User: Which surface does this minibinder cover on its target, the molybdopterin synthase sulfur carrier subunit?

Target: MQVTVLYFGVLKDMVGHRSSEMDLPEGLSVAGLVERHAAQLGSSGEFWDSIAVAVNQQYAKAEDVLHDGDEIALLPPVSGGLR

Starting binder: SGELEQMMREDLGILEEVARRYRRAGRLSEDDIEAIKDGLILYRILRNAFEEIRRKGAGVSEEALRRMERLFRMIGRLVFRLEREMKRQERENQ

A model of the two together, with the target as the first chain:
């Protein structure tokens, strides 16, 4: 399946561009997509655990399944300002 | 302030630079148009996110929420104004 991934904030700098078109296995989850990025880009597991994800502009859960043509936004962690 | 708030400030700054370039040049470049489209996507995501934060009351101080909501409104006013200019320019190029 083919999806579009959009990168926001510090993720743009880490990846080097605003978006990628990715060919993914059928049935891959949001968590699976994040894990692929973590494996390729490095950084701490804590950083990647706190990444927010939106699928088709709706906030998504780790277990959500991705589909062909999905637009997936990766947002930087909210952790620094939470109380 | 957190990384989300910082991202929102960066996004606002990017859109302000687009607006400044547009005032100077009278037209939007391809890079400007891409930035506007990214801004629209982010705005819609943030709207949904703030609705969830208010509903659940989770993890954000009242002051941080107020600052982010102000940024959200500023981003919205600017990005929708720029969207109108983008659409006008697209019609003129047809």
């Amino acid at each position: 399946m083919q999806v579009t991934v959009l990168y926001f904030g510090v993720l743009k700098d880490m990846v080097g561009h605003r978006s990628s078109e990715m060919d993914l296995p059928e049935g891959l989850s949001v968590a699976g997509l994040v894990e692929r990025h973590a494996a390729q880009l490095g950084s701490s597991g804590e950083f990647w655990d706190s990444i927010a994800v939106a699928v088709n502009q709706q906030y998504a859960k780790a277990e959500d399944v991705l589909h062909d043509g999905d637009e997936i936004a990766l947002l930087p962690p909210v952790s620094g300002g939470l109380r | 302030s957190g990384e989300l708030e910082q991202m929102m400030r960066e996004d606002l700054g990017i859109l302000e630079e687009v607006a400044r370039r547009y005032r100077r040049a009278g037209r939007l470049s391809e890079d400007d148009i891409e930035a506007i489209k990214d801004g629209l996507i982010l705005y819609r995501i943030l709207r949904n996110a703030f609705e969830e934060i208010r509903r659940k009351g989770a993890g954000v101080s009242e002051e941080a929420l107020r600052r982010m909501e102000r940024l959200f409104r500023m981003i919205g006013r600017l990005v929708f104004r720029l969207e109108r200019e983008m659409k006008r320019q697209e019609r003129e190029n047809q």

Model: Its first two helices cover a largely nonpolar patch, including target Phe8, Ala54, Leu75 and Val78, bordered by Arg18 and Gln57. All structures and binding effects here are computed, reflecting a prediction model's assessment of the interface rather than measurement. Each mutant is compared with the parent, the best design so far.

User: What happens on changing binder leucine 4 to glutamine and asparagine 48 to isoleucine?

Model: Predicted affinity falls sharply. In the parent, Leu4 touches target Val78, and Asn48 hydrogen-bonds to target Gln58 and the Gln57 backbone. Isoleucine's side chain cannot make those bonds, but the mutant has no reliable pose, and either change could be responsible.

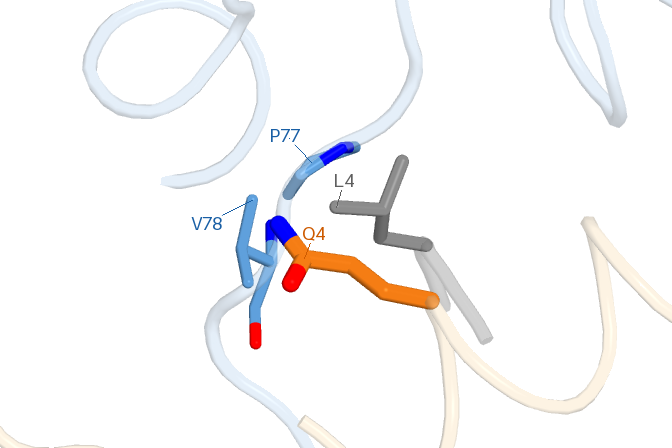
Leucine 4 to glutamine is overlaid on the parent's pose near target Pro77 and Val78, with the old side chain gray, the new orange and target residues blue. Each close-up shows one of several predicted models, with close polar atoms joined by dashes; the text follows the consensus of the predictions, so the two can differ.

User: And aspartate 38 to asparagine with isoleucine 45 to valine?

Model: The calculation disfavors them. Asparagine lacks the charge for the salt bridge to target Arg18, and valine offers less bulk against target Ala54 and Gln57. Both losses could matter, though the mutant's placement is uncertain.

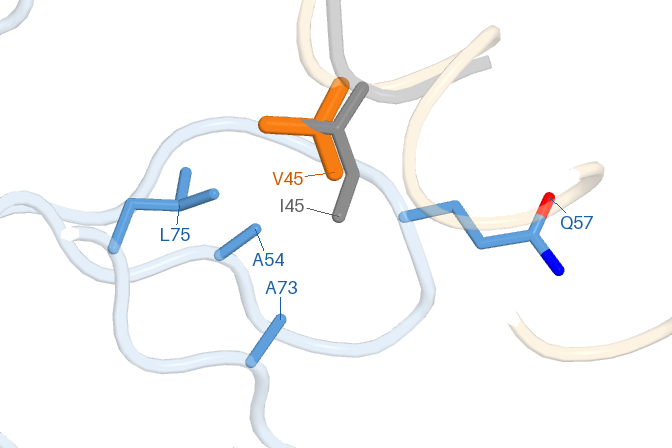
Isoleucine 45 to valine appears with target Ala54, Gln57, Ala73 and Leu75.

User: Alanine 35 to tryptophan and glycine 59 to tyrosine?

Model: Predicted affinity is about unchanged, so the parent stays. Binder Trp35 gains contact with target Arg83, while binder loop position 59 loses its faint touch there. An added contact need not bring an advantage.

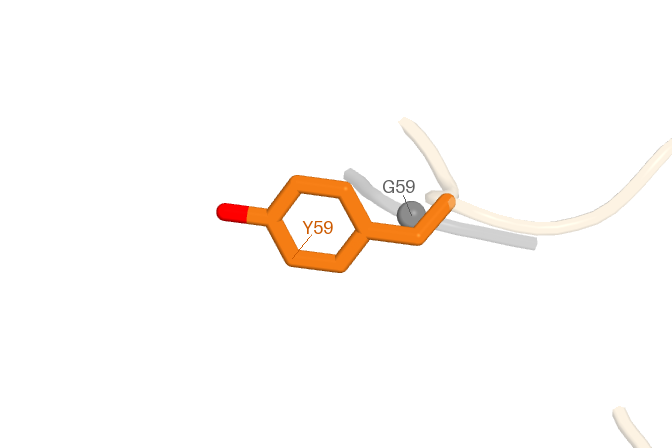
Glycine 59 to tyrosine is shown with the parent overlaid on the new pose.

User: Glutamate 34 to tryptophan and aspartate 38 to glutamate?

Model: Predicted affinity falls. On the parent's helix 2, Glu34 lies against target Arg18 and Asp38 forms a salt bridge with it. A bulky ring or a longer acid might upset that arrangement, but the mutant's pose is too uncertain to tell.

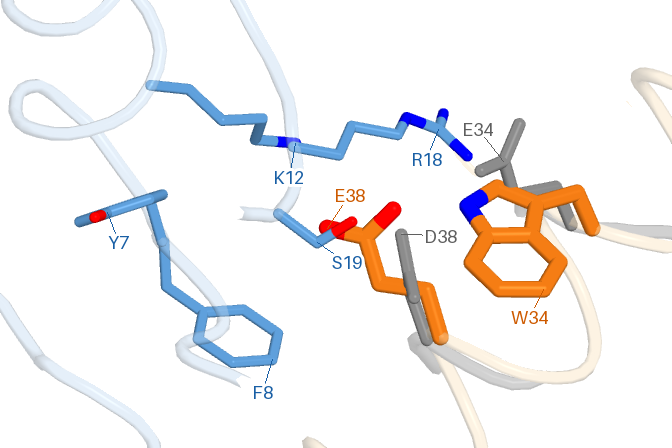
Glutamate 34 to tryptophan and aspartate 38 to glutamate are overlaid on the parent's pose near target Phe8, Lys12 and Arg18.

User: What about glycine 2 to leucine with isoleucine 45 to serine?

Model: Predicted affinity falls steeply, and no dependable pose emerges. Binder Gly2 only grazes target Gly80 and Gly81, so losing binder Ile45's nonpolar packing seems the likelier cause, although it is not isolated.

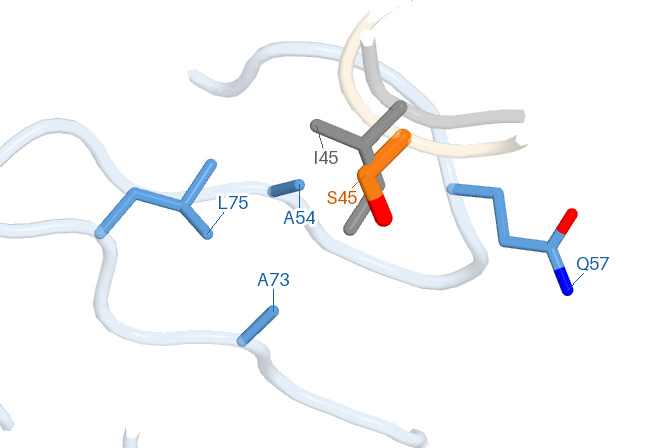
Isoleucine 45 to serine appears with target Ala54, Gln57, Ala73 and Leu75.

User: Serine 1 to histidine and serine 61 to aspartate?

Model: The calculation is indifferent, and neither is kept. Binder Ser1 merely brushes target Gly81, and neither new loop residue holds a target contact.

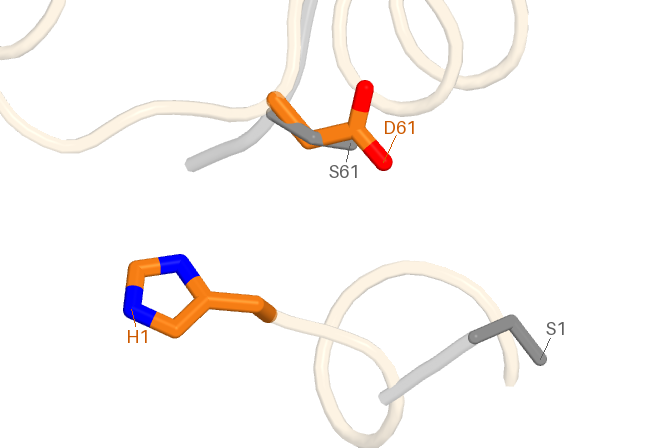
Serine 1 to histidine and serine 61 to aspartate appear with no target residue nearby.

User: How about serine 1 to arginine with valine 60 to aspartate?

Model: Predicted affinity holds level, and the parent remains. Neither new loop residue engages the target, although the pose shifts and binder Asp38 and Ile41 meet target Phe8.

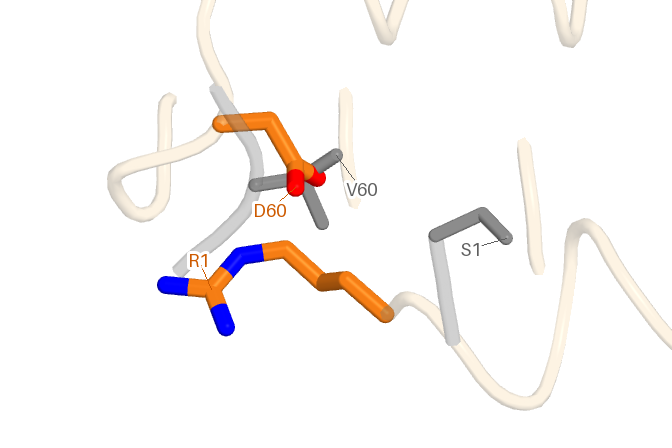
Serine 1 to arginine and valine 60 to aspartate are shown on the new pose.

User: Serine 1 to asparagine and leucine 42 to tyrosine?

Model: This mutant is disfavored by the calculation and cannot be placed confidently. The parent's Leu42 rests against target Phe8, where tyrosine may be too bulky. Position 1's apparent tolerance in other mutants supports that suspicion.

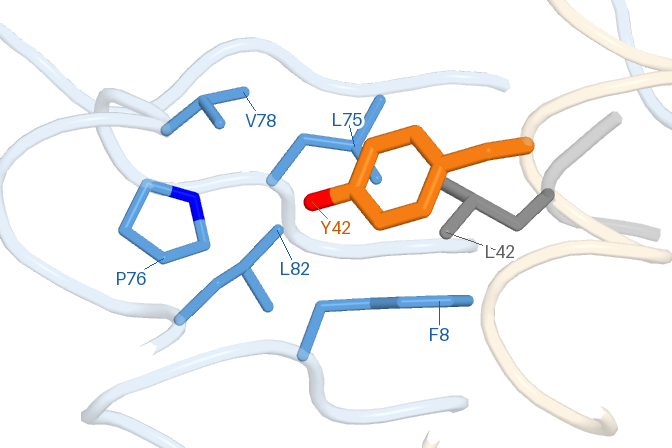
Leucine 42 to tyrosine appears with target Phe8, Leu75, Val78 and Leu82.

User: What does isoleucine 41 to threonine do?

Model: Predicted affinity rises sharply, and this becomes the parent. On helix 2, Ile41 contacts target Leu6, whereas Thr41 contacts target Phe8. The pose shifts, bringing binder Met7 and Glu10 against target Val78, and binder Ile14 against target Arg83. The smaller side chain may let helix 1 settle onto the target's tail.

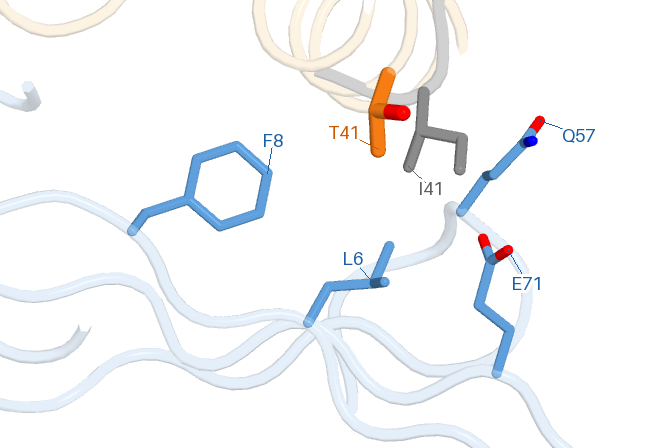
Isoleucine 41 to threonine appears with target Leu6, Phe8, Gln57 and Glu71.

User: Glutamine 6 to arginine and methionine 7 to glutamine?

Model: Predicted affinity falls. Binder positions 6, 7 and 10 all release target Val78, and position 7 also leaves target Leu75 for Gly80. New contacts with target Leu82 apparently cannot compensate. Glutamine probably suits this greasy patch less than methionine, though Arg6 may contribute.

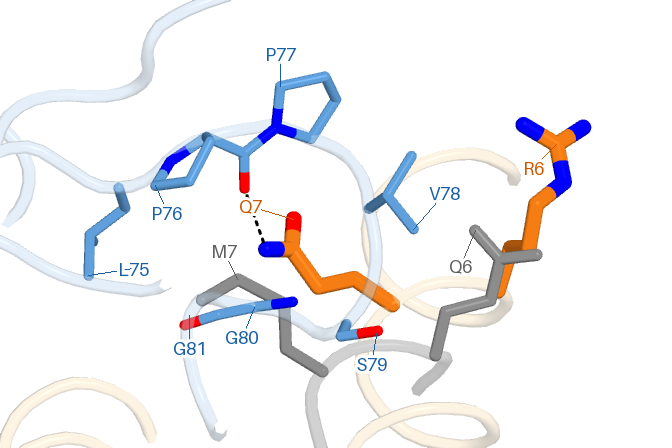
Glutamine 6 to arginine and methionine 7 to glutamine appear beside target Leu75 through Gly81.

User: Arginine 21 to isoleucine?

Model: It is strongly disfavored by the calculation. Neither side chain has a stable target contact, yet the pose moves: binder Gln6, Met7 and Glu10 lose target Val78, while binder Ile14 reaches target Phe8. The effect looks indirect, perhaps through the positioning of helix 1.

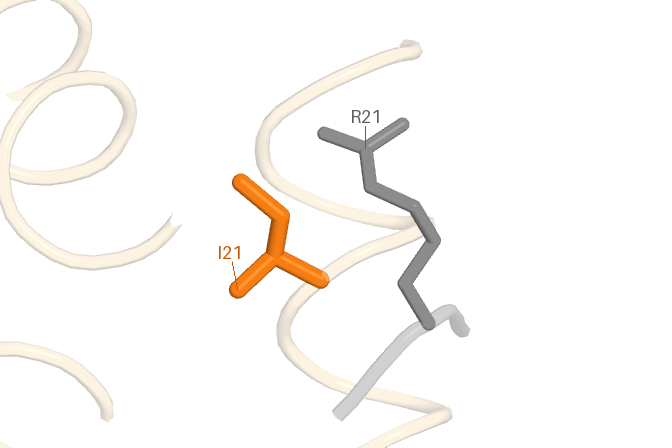
Arginine 21 to isoleucine is shown with the parent overlaid on the new pose.

User: Glutamate 3 to valine?

Model: Predicted affinity drops. Binder Glu3 skims target Pro77 and Val78, whereas valine skims only Val78, and binder Ile14 loses target Arg83. These small differences explain little, though glutamate generally suits a helix's first turn better.

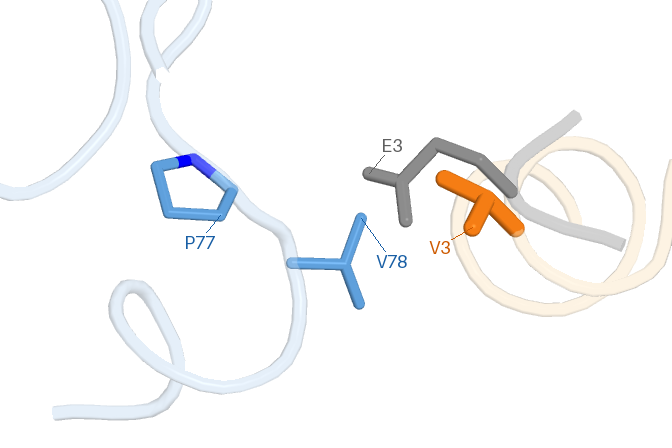
Glutamate 3 to valine appears with target Pro77 and Val78.

User: Isoleucine 14 to alanine with methionine 86 to tryptophan?

Model: There is a large fall in predicted affinity. Alanine loses Ile14's packing against target Leu82 and Arg83, a plausible cause. Binder position 86, on helix 3, makes no lasting target contact, but tryptophan might disturb the binder's fold.

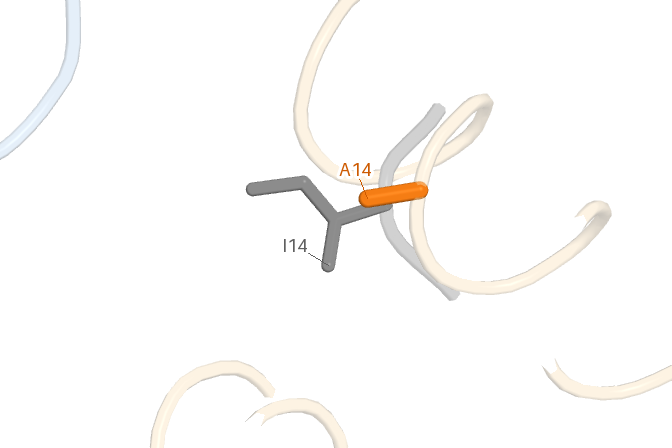
Isoleucine 14 to alanine is shown with the parent overlaid on the new pose.

User: Glutamine 6 to alanine and glutamate 34 to aspartate?

Model: The calculation favors the pair, and both carry forward. Binder Ala6 touches target Val78 more lightly, and binder Asp34 still lies against target Arg18. Binder Glu3 settles against target Pro77, while binder Ile14 leaves target Arg83. Shorter side chains may ease the fit, but neither change earns separate credit.

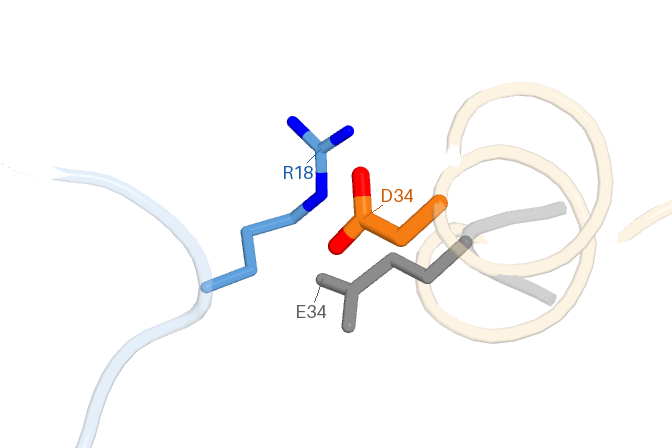
Glutamate 34 to aspartate appears with target Arg18.

User: Leucine 42 to glutamate and leucine 46 to arginine?

Model: Predicted affinity falls. Binder Arg46 gains a hydrogen bond to target Tyr59, and binder Asp34 gains salt bridges to target Lys12 and Arg18. However, Glu42 puts charge against target Phe8, and helix 1 loses contacts with target Leu75, Pro77 and the Val78 backbone. Those costs seem to outweigh the polar gains.

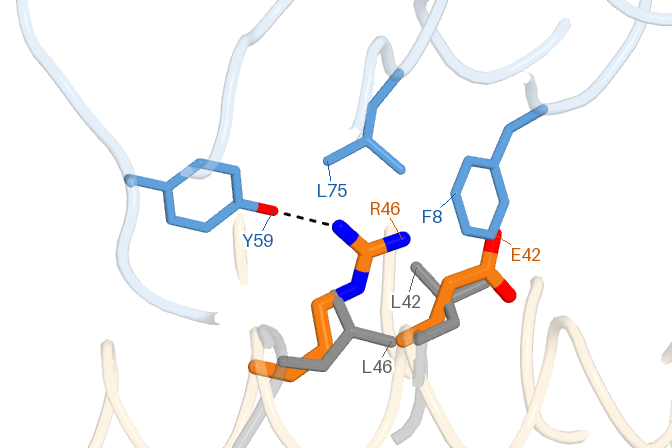
Leucine 42 to glutamate and leucine 46 to arginine appear with target Phe8, Tyr59 and Leu75.

User: Aspartate 34 to glutamate with asparagine 48 to threonine?

Model: The calculation disfavors this mutant. Position 34 still meets target Arg18, and Thr48 keeps the bond to target Gln57's backbone and the contact with Gln58. Binder Ala6 even gains packing against target Val78, so contacts do not explain the result.

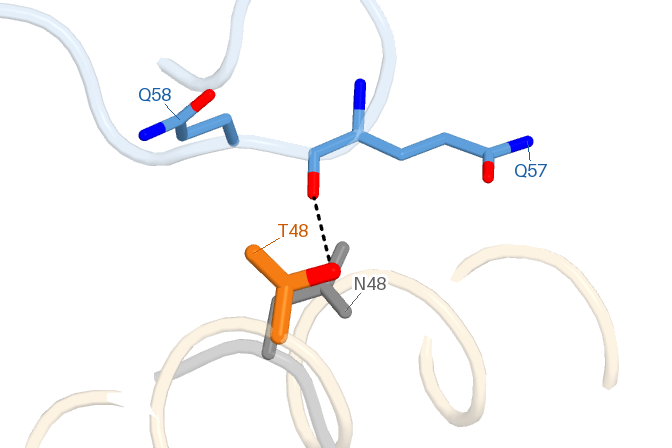
Asparagine 48 to threonine appears with target Gln57 and Gln58.

User: Arginine 44 to lysine and phenylalanine 72 to leucine?

Model: Predicted affinity rises, making this the parent. Binder Lys44 leans on target Gln57 as arginine does, position 72 on helix 3 stays off the interface, and binder Ala6 now rests against target Val78. A subtle adjustment of fit is possible, from either change.

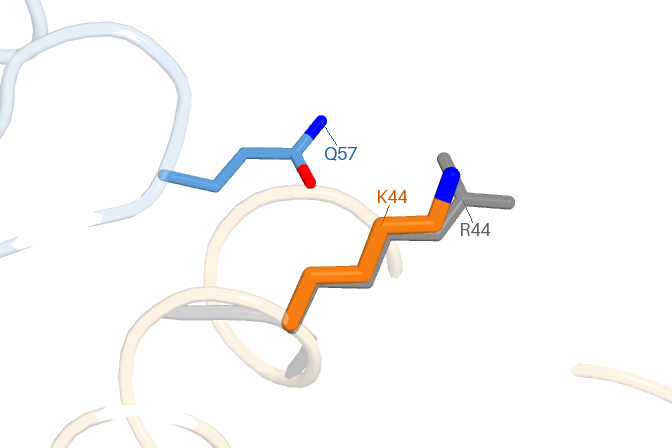
Arginine 44 to lysine appears with target Gln57.

User: Threonine 41 to phenylalanine and leucine 42 to valine?

Model: Predicted affinity falls greatly. Binder Phe41 spreads across target Leu6, Phe8, Gln57 and Ala73, while Val42 only grazes target Leu75. Binder Asp34 gains salt bridges, but binder Glu3 and Ala6 lose their hold around target Pro77 and Val78. The ring may wedge helix 1 away, though valine could share responsibility.

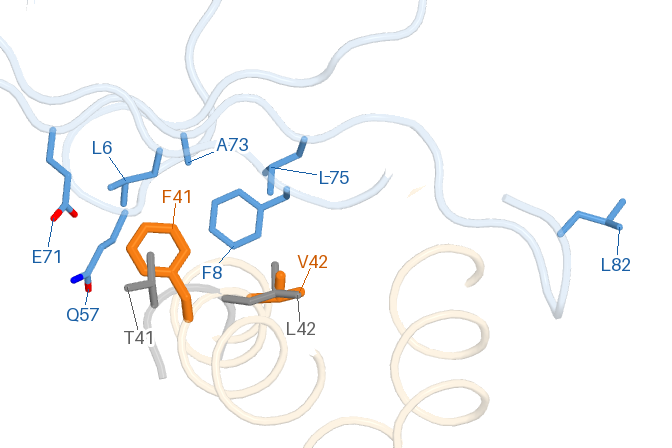
Threonine 41 to phenylalanine and leucine 42 to valine appear with target Leu6, Phe8, Gln57, Ala73 and Leu75.

User: Glutamate 3 to aspartate and leucine 4 to arginine?

Model: Predicted affinity stays about the same, and neither is kept. The shorter Asp3 loses target Pro77 and the hydrogen bond to Val78's backbone, while Arg4 makes fuller contact with target Tyr59. The effects may cancel.

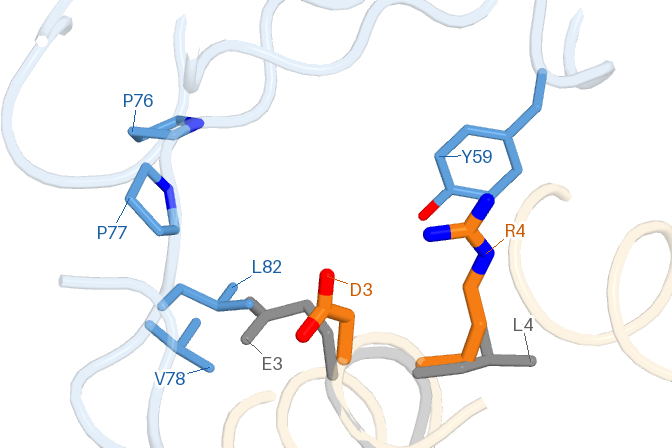
Glutamate 3 to aspartate and leucine 4 to arginine appear with target Tyr59, Pro77 and Val78.

User: Which design ranks best?

Model: The last parent, whose predicted affinity is far above the starting binder's. It carries glutamine 6 to alanine, glutamate 34 to aspartate, isoleucine 41 to threonine, arginine 44 to lysine and phenylalanine 72 to leucine.

Final binder: SGELEAMMREDLGILEEVARRYRRAGRLSEDDIDAIKDGLTLYKILRNAFEEIRRKGAGVSEEALRRMERLLRMIGRLVFRLEREMKRQERENQ

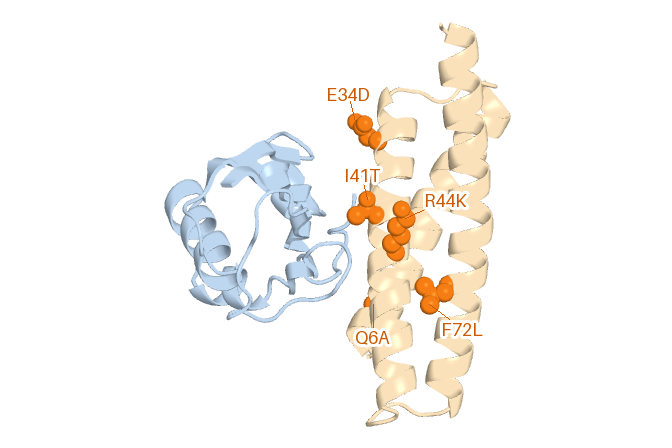
The final complex shows the target pale blue and the binder pale orange, with side chains that differ from the start as orange spheres.

User: What does this target want from a binder?

Model: The predictions favor helix 1 lying along the target's tail, with binder Glu3, Ala6, Met7 and Glu10 around target Val78. On helix 2, they favor small Thr41 against target Phe8, acidic Asp34 and Asp38 near target Arg18, nonpolar Ile45 over target Ala54 and Leu75, and Lys44 and hydrogen-bonding Asn48 beside target Gln57. Only the gain from Thr41 is isolated.

They disfavor valine at binder position 3 and isoleucine at 21. In paired changes, they also disfavor rings at 41 or 42, charge at 42, polar side chains at 7 or 45, and alanine at 14. Extra contacts seem to help little when helix 1 loses its hold on target Val78.